Biochemist: What surface does this nanobody cover on its target, a DUF1617 family protein from Bacillota?

The target sequence is MKLTNQTLLNSISKLRVLSQKQLPVKVSYAIAKNISKIEKELTIYEIERQKLIDKYAEKDNEGKVVADNNGQIKFKDKEGWEKDIKELLDIENEIDIHKFKIEELEGYNMTPAELMSIEYMIEE

The starting binder, numbered sequentially rather than by an antibody scheme, is QLQLVESGGGLVQAGGSMRLSCAASGSISSLLMGWHRQAPGKQRELVAAILRGVTAYDDSVKGRFTISRDNTKNTVYLQMNSLKVEDTAVYYCARGTVDPRLGSYWGQGTQVTVSS

Here is the predicted structure of the unmutated complex.
């Protein structure tokens, strides 16, 4: 399955919350396997994101990244940063997502946001 | 491109019931469909979702609202019972997804006003 870095970032925090709940065994196992796979990909994303910060961020006399009054990174080339970070977020990752059947969720009480976060893990 | 049209809103007394409909221009049978609402000055919130036979609800509406769909009519429904003044909002039907490139397909919304 091809999933962008943006999709992985949008779902990972909700999946971590779900993994702490008492879920049906097949669902819990699939979520745990998929979190491990997603975290592996996001490790690579974070390394590349840091290279972009090093390339485009303003740095002080000690070589530390400068933040504005709101704590946001100041960029010496904001247009270059926005172009490159968007490109990085749009990169697709081939991930062998561990799927489960929708019937495994019968009787489980789930929020709409939680159901959305696992949509792509559901077997057709 | 999927088009969504909401209908069924209006004025209702507190404690009353109302059913919203969302007609889709194409198949929704495999899609996560949701109802969102936006009260004046508040952020839009997802209150109900359906993916095939699985439903999910926000705590504020659980037990009072029921999401359902009819795949032969490409229509999603929201049955709202025991309505409260706090349920007053514009209600939107949308496809839910964590992938921003698949986009959210929004209808125009339908106004629900609950009077005391």
């Amino acid at each position: 399955m091809k999933l962008t870095n943006q999709t992985l970032l949008n779902s990972i925090s909700k999946l971590r919350v779900l993994s702490q709940k008492q879920l049906p065994v097949k669902v819990s196992y699939a979520i745990a396997k998929n979190i491990s796979k997603i975290e592996k990909e996001l490790t690579i994303y974070e390394i590349e994101r840091q290279k972009l910060i090093d390339k485009y961020a303003e740095k002080d006399n000690e070589g530390k990244v400068v933040a504005d009054n709101n704590g946001q990174i100041k960029f010496k080339d904001k247009e270059g940063w926005e172009k490159d970070i968007k490109e990085l977020l749009d990169i697709e990752n081939e991930i062998d997502i561990h799927k489960f059947k929708i019937e495994e969720l019968e009787g489980y009480n789930m929020t709409p946001a939680e159901l959305m976060s696992i949509e792509y893990m559901i077997e057709e | 491109q999927l088009q969504l049209v909401e209908s069924g809103g209006g004025l209702v007394q507190a404690g009353g019931s109302m059913r919203l409909s969302c007609a889709a221009s194409g198949s929704i049978s495999s899609l996560l469909m949701g109802w969102h609402r936006q009260a004046p000055g508040k952020q839009r919130e997802l209150v109900a979702a359906i993916l095939r036979g699985v439903t999910a609800y926000d705590d504020s509406v659980k037990g009072r609202f029921t999401i359902s769909r009819d795949n032969t009519k490409n229509t999603v429904y929201l049955q709202m019972n025991s309505l409260k003044v706090e349920d007053t909002a514009v209600y939107y039907c949308a496809r839910g997804t964590v992938d921003p490139r698949l986009g959210s397909y929004w209808g125009q919304g339908t106004q629900v006003t609950v009077s005391s």

Structural biologist: It covers a largely helical patch, where the target's hydrophobic Ile102, Pro112, Leu115 and Met116 lie among several glutamates. All structures and binding effects here are computed, not measured.

Biochemist: How does Ala56→Asp/Tyr57→Val alter the way the binder recognises the target?

Structural biologist: Predicted recognition worsens sharply. In CDR2, Ala56 rests against target Thr111, Pro112 and Leu115, while Tyr57 only grazes the surface. The variant has no reliable bound structure, so a penalty for burying aspartate's charge is only an inference.

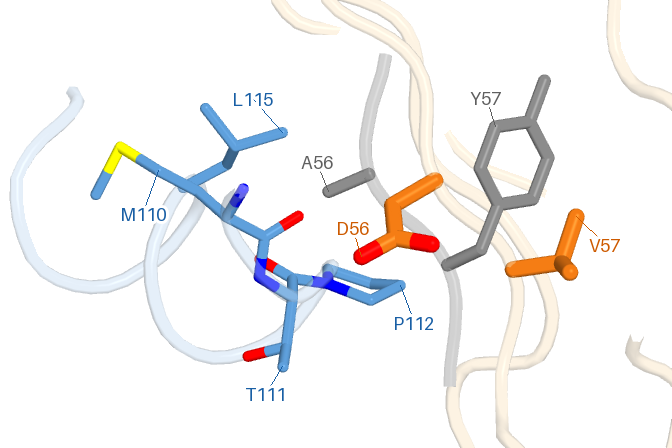
Ala56→Asp/Tyr57→Val near target Met110, Thr111, Pro112 and Leu115, with old side chains gray, new ones orange and target residues blue. In every panel, a dashed line is a polar contact in that particular model; the description keeps to bonds found in a majority of the models.

Biochemist: Tell me whether Gly96→Leu/Val98→Ile gains or loses affinity.

Structural biologist: It gains predicted affinity and becomes the reference, the design we build on and compare against. In CDR3, Leu96 packs against target Met116, which glycine hardly reaches. Ile98 keeps valine's backbone hydrogen bond to target Asn10 and contact with Tyr120, but trades packing at Thr7 and Met116 for Asn10 and Ser11. Either larger side chain might fill the interface better.

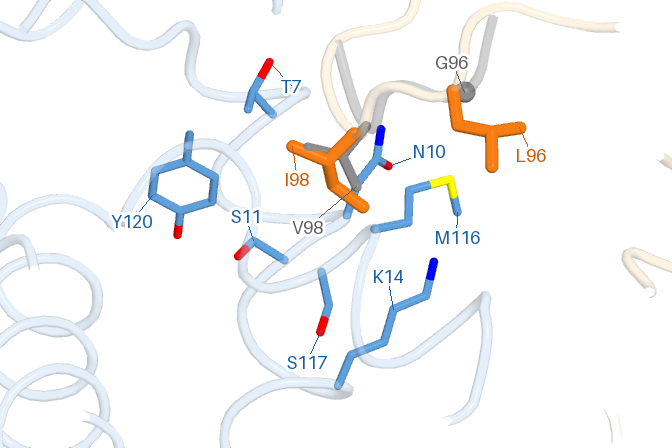
Gly96→Leu/Val98→Ile with target Asn10, Ser11, Met116 and Tyr120.

Biochemist: Would you expect Ala56→Gly/Leu96→Tyr to help the binder engage?

Structural biologist: No, I expect it to hinder engagement. Without alanine's methyl group, Gly56 only skims target Met110, Thr111, Pro112 and Leu115. Tyr96 still meets target Met116, but binder Ile98 loses its contacts with Asn10 and Ser11. Either substitution could be responsible.

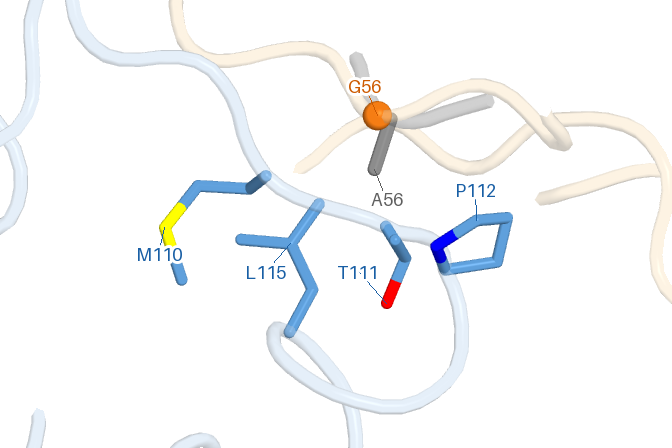
Ala56→Gly beside target Met110, Thr111, Pro112 and Leu115.

Biochemist: In your opinion, does Ala49→Thr/Ala56→Glu push affinity up or down?

Structural biologist: Far down, in the prediction. Both alanines sit against target Pro112, and the variant cannot be placed with confidence. Larger, polar groups plausibly suit that close, nonpolar contact poorly.

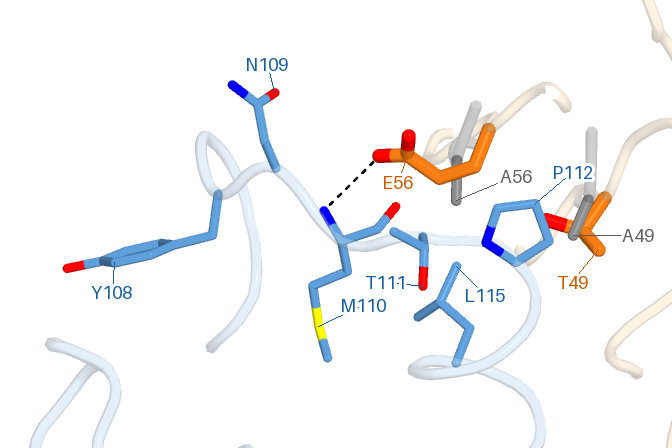
Ala49→Thr/Ala56→Glu near target Met110, Pro112 and Leu115.

Biochemist: Is binding worse or better with Tyr57→Glu/Arg101→Tyr?

Structural biologist: Worse, as modelled. Binder Arg101 touches target Thr4 and forms a salt bridge with Glu92; tyrosine gives up both and lies against Asp90. Binder position 57 stays marginal, so the lost charge pair is the likelier cause, though it is not isolated.

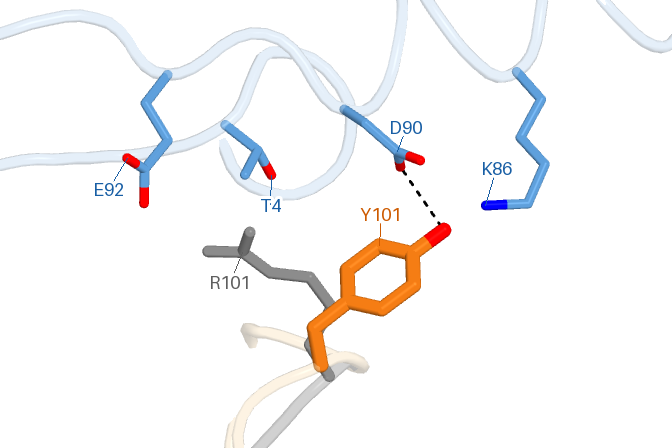
Arg101→Tyr with target Thr4, Asp90 and Glu92.

Biochemist: What does Leu32→Trp/Ala56→Phe do to recognition?

Structural biologist: Computed recognition becomes much worse. Trp32, in CDR1, adds target Ile122 to leucine's Leu115, Met116 and Glu119, and Phe56 newly reaches Ile102 and Leu105. Yet binder Ile98 loses its hold on Asn10 and Ser11. The bulky rings may gain contacts at the price of unseating CDR3.

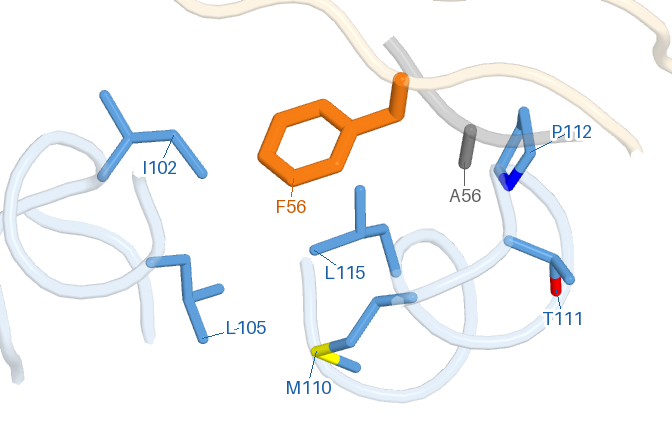
Ala56→Phe among target Ile102, Leu105, Pro112 and Leu115.

Biochemist: Does the Gly53→Ser variant gain or lose affinity?

Structural biologist: Neither; predicted affinity is about the same, so the reference stands. Glycine has no stable contact at this CDR2 position, whereas serine hydrogen-bonds to target Glu106. That bond may merely repay the cost of displacing water.

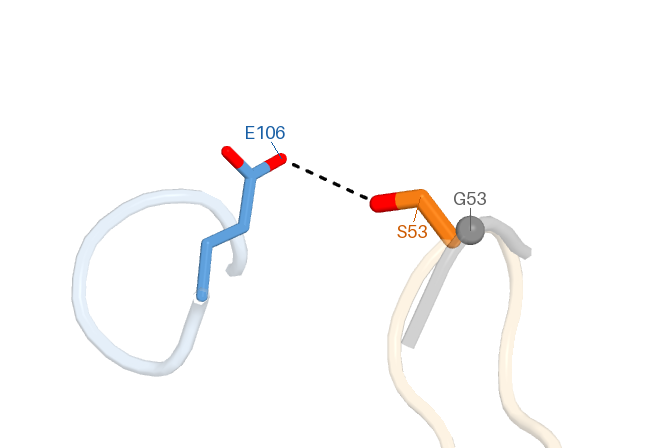
Gly53→Ser beside target Glu106.

Biochemist: Should Gly53→Ser/Thr55→Ser help engagement?

Structural biologist: Yes, it is predicted to help, and this becomes the reference. Ser53 now packs against target Glu106 as well as bonding to it. Binder Leu51 shifts from target Ile102 to Leu115, and Ile98 gains a backbone hydrogen bond to target Glu119. Since Ser53 alone is neutral, Ser55 seems to matter, presumably indirectly: neither it nor threonine steadily touches the target.

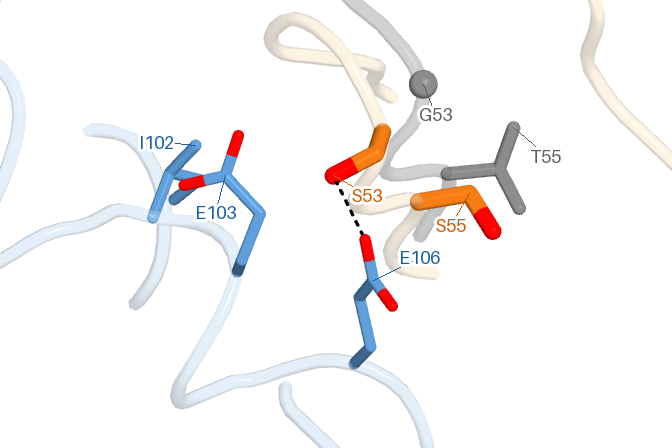
Gly53→Ser/Thr55→Ser near target Ile102, Glu103 and Glu106.

Biochemist: Which way does Val54→Tyr/Asp58→Ile move affinity?

Structural biologist: Neither way, by the prediction. Val54 contacts target Ile102, Leu105 and Glu106. Tyrosine exchanges Glu106 for Met110 and Leu115 and hydrogen-bonds to the backbone of Tyr108 and Met110. Binder Ile58 meets target Pro112 more fully than aspartate does. However, binder Ser53 loses Glu106, perhaps cancelling the gains.

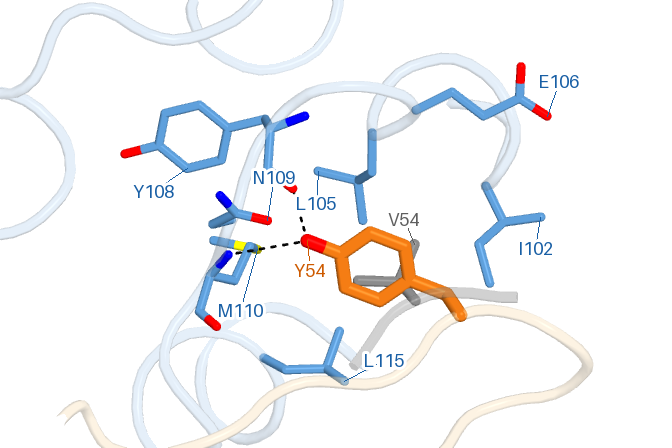
Val54→Tyr with target Glu106, Tyr108, Met110 and Leu115.

Biochemist: Is binding worse or better with Val54→Tyr alone?

Structural biologist: Neither; modelled binding is essentially unchanged. Tyrosine makes the same trade of contacts, suggesting that Ile58 contributes little. The reference keeps valine.

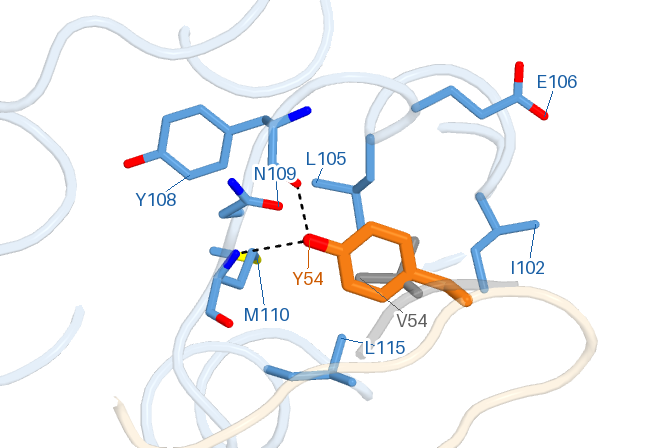
Val54→Tyr beside target Ile102, Leu105, Tyr108 and Met110.

Biochemist: How does Leu96→Ile alter recognition?

Structural biologist: Predicted recognition holds level. Both isomers lean on target Met116, so branching seems unimportant here, and leucine stays.

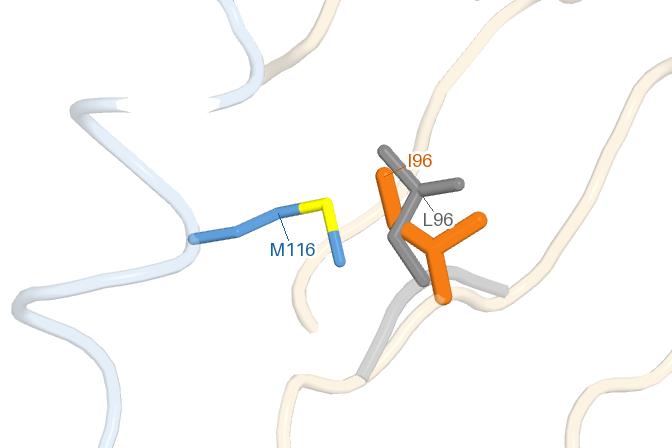
Leu96→Ile next to target Met116.

Biochemist: Tell me whether Ala56→Ser/Ile98→Gly gains or loses affinity.

Structural biologist: It loses computed affinity. Of alanine's target partners, Ser56 retains only Pro112. Gly98 makes backbone hydrogen bonds to target Met116 and Glu119 but abandons Asn10, Ser11 and Tyr120. Lost packing at either site could explain the drop.

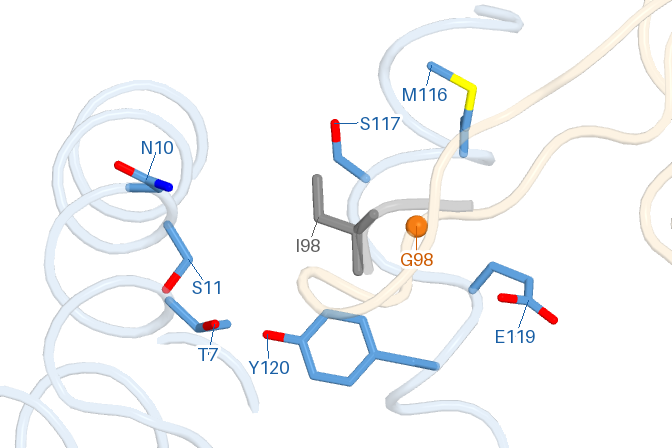
Ile98→Gly with target Asn10, Ser11, Met116, Glu119 and Tyr120.

Biochemist: Would you expect Leu32→Lys to help?

Structural biologist: No, it is predicted to hinder engagement severely. Leucine lies against target Leu115 and Met116. Lysine forms a salt bridge with Glu119 but leaves Leu115, while binder Ser53 and Val54 lose target Glu106. The charge pair probably cannot pay for stripping water from lysine beside a hydrophobic patch.

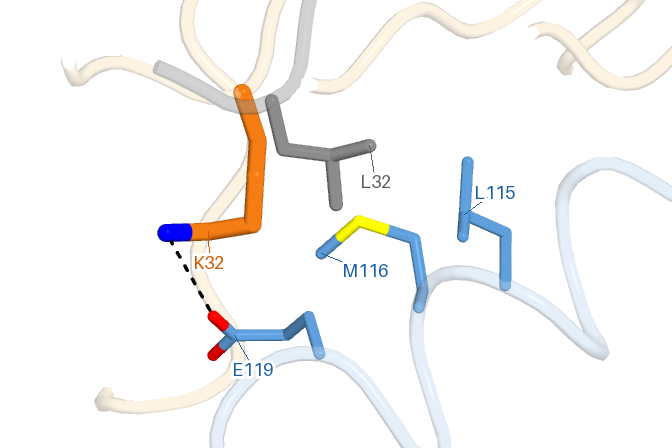
Leu32→Lys near target Leu115, Met116 and Glu119.

Biochemist: Does Leu96→Asn push affinity up or down?

Structural biologist: Neither direction, as modelled, so leucine remains. Asparagine only brushes target Met116 and Glu119, suggesting that leucine's packing is dispensable. Elsewhere, backbone bonds to target Met110 and Glu119 disappear, while binder Asp99 gains a hydrogen bond to target Thr7.

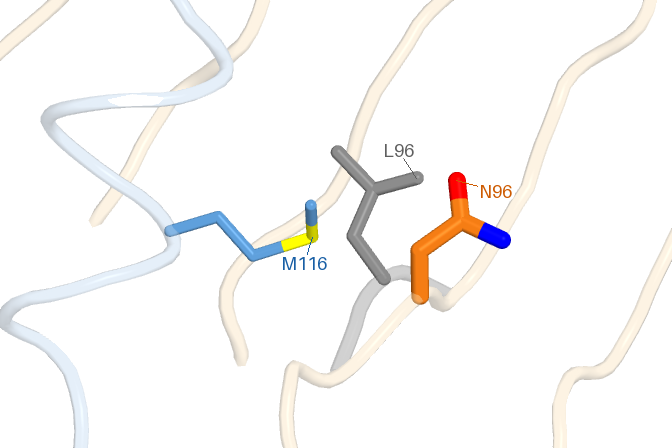
Leu96→Asn beside target Met116.

Biochemist: Is binding worse or better with Leu32→Lys/Ile98→Trp?

Structural biologist: Far worse, in the prediction. Lys32 pairs with target Glu119 and Glu124 but loses Leu115 and Met116. Trp98 reaches target Leu3 and Thr7 while giving up Asn10 and Ser11. Lysine is already very damaging alone, and tryptophan fails to rescue it.

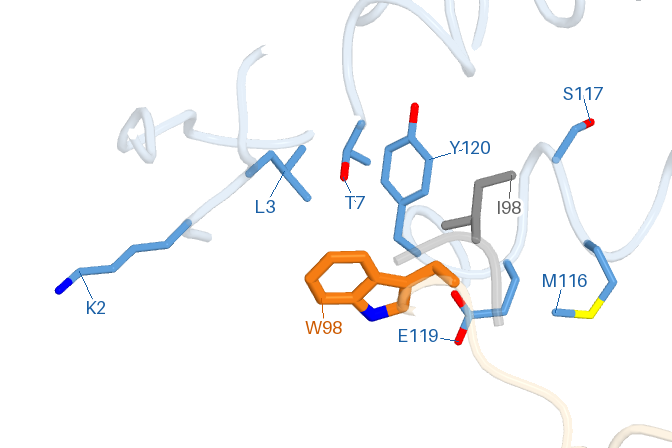
Ile98→Trp among target Leu3, Thr7, Glu119 and Tyr120.

Biochemist: How does Leu32→Ile change recognition?

Structural biologist: Predicted recognition improves, making this the reference. Ile32 packs against target Glu119 instead of Leu115 and Met116. Binder Leu51 regains target Ile102, and binder Ile98 adds packing against Ser117 and Glu119. The uncharged, beta-branched side chain may let neighbouring loops settle more closely.

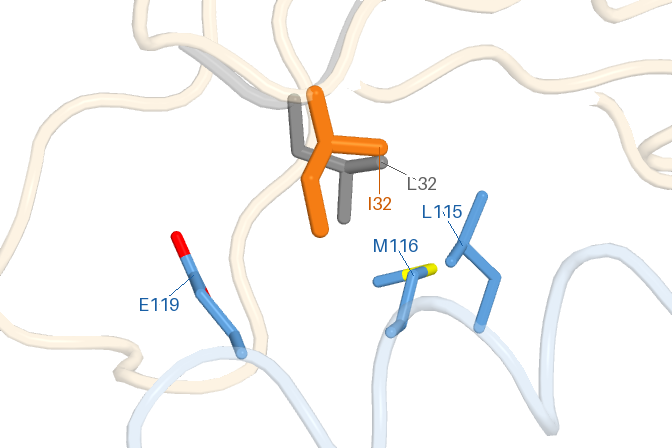
Leu32→Ile with target Leu115, Met116 and Glu119.

Biochemist: Does Ala49→Leu/Arg52→Phe gain or lose affinity?

Structural biologist: It loses predicted affinity heavily. In the reference, Ala49 meets target Pro112, while Arg52 touches target Ile102 and hydrogen-bonds to the Glu123 backbone. No dependable complex emerges for the variant, but leucine could crowd the proline, and phenylalanine's ring cannot replace arginine's hydrogen bonding.

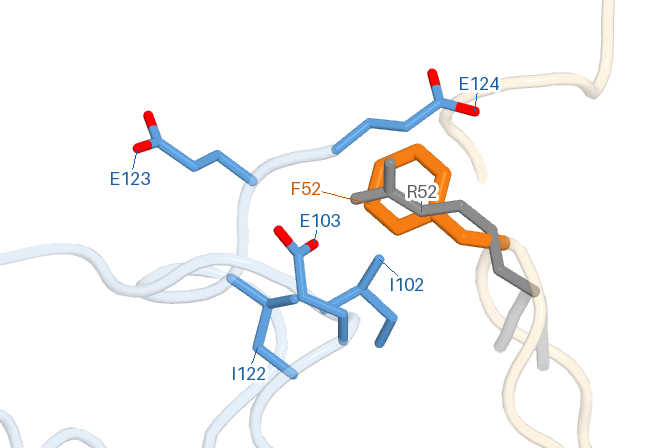
Arg52→Phe near target Ile102, Glu123 and Glu124.

Biochemist: Would Ala49→Phe/Val54→Met help the binder engage?

Structural biologist: No, I expect it to hinder engagement greatly. The binder's placement becomes uncertain, leaving no new contacts to interpret. Since binder position 54 tolerates tyrosine, I suspect Phe49 crowds target Pro112 where alanine fits, though that substitution never appears alone.

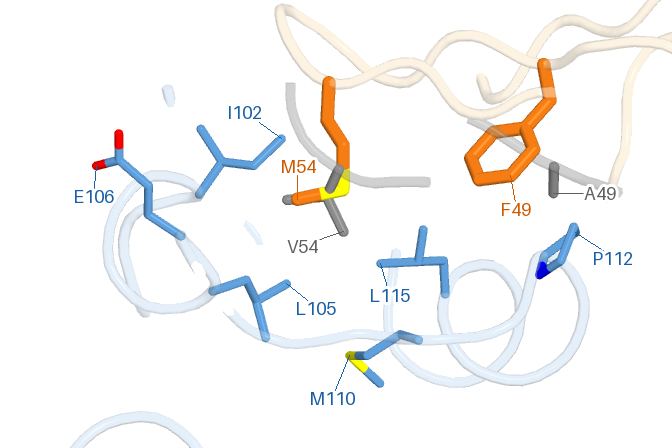
Ala49→Phe/Val54→Met with target Ile102, Leu105, Glu106 and Pro112.

Biochemist: Which design is best overall?

Structural biologist: The one carrying Leu32→Ile/Gly53→Ser/Thr55→Ser/Gly96→Leu/Val98→Ile. Its predicted binding is far better than the starting binder's, with a confidently modelled interface.

Its sequence is QLQLVESGGGLVQAGGSMRLSCAASGSISSLIMGWHRQAPGKQRELVAAILRSVSAYDDSVKGRFTISRDNTKNTVYLQMNSLKVEDTAVYYCARLTIDPRLGSYWGQGTQVTVSS

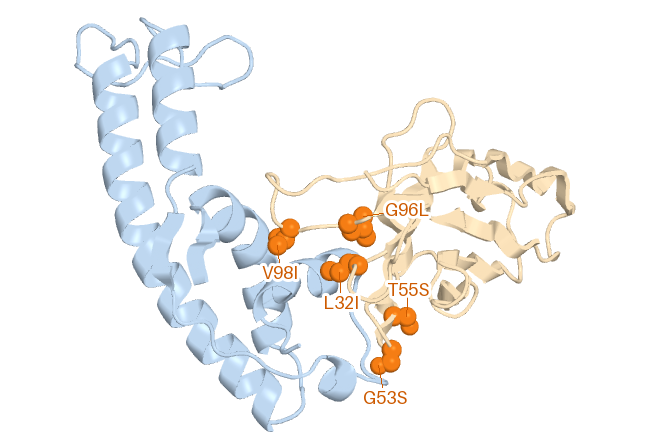
The final complex, with the target pale blue, the binder pale orange and side chains that differ from the start as orange spheres.

Biochemist: What does this target want from a binder?

Structural biologist: The predictions favor small alanines at binder positions 49 and 56 against target Pro112, with hydrophobic Leu51 and Val54 around target Ile102. They favor isoleucine at 32 beside target Glu119, and at 98 spanning target Asn10 and Tyr120. Polar support comes from binder Arg52, Ser53 and Arg101, which meet the target's Glu123 backbone, Glu106 and Glu92 respectively, although Ser53 brings a gain only alongside Ser55. Binder positions 54 and 96 allow some variety.

Avoid lysine at 32, despite the nearby glutamates. Be wary of replacing Ala49 or Ala56: every design that does so fares worse, though each carries a second substitution. Extra contacts alone do not ensure better predicted binding, especially when another loop loses its own.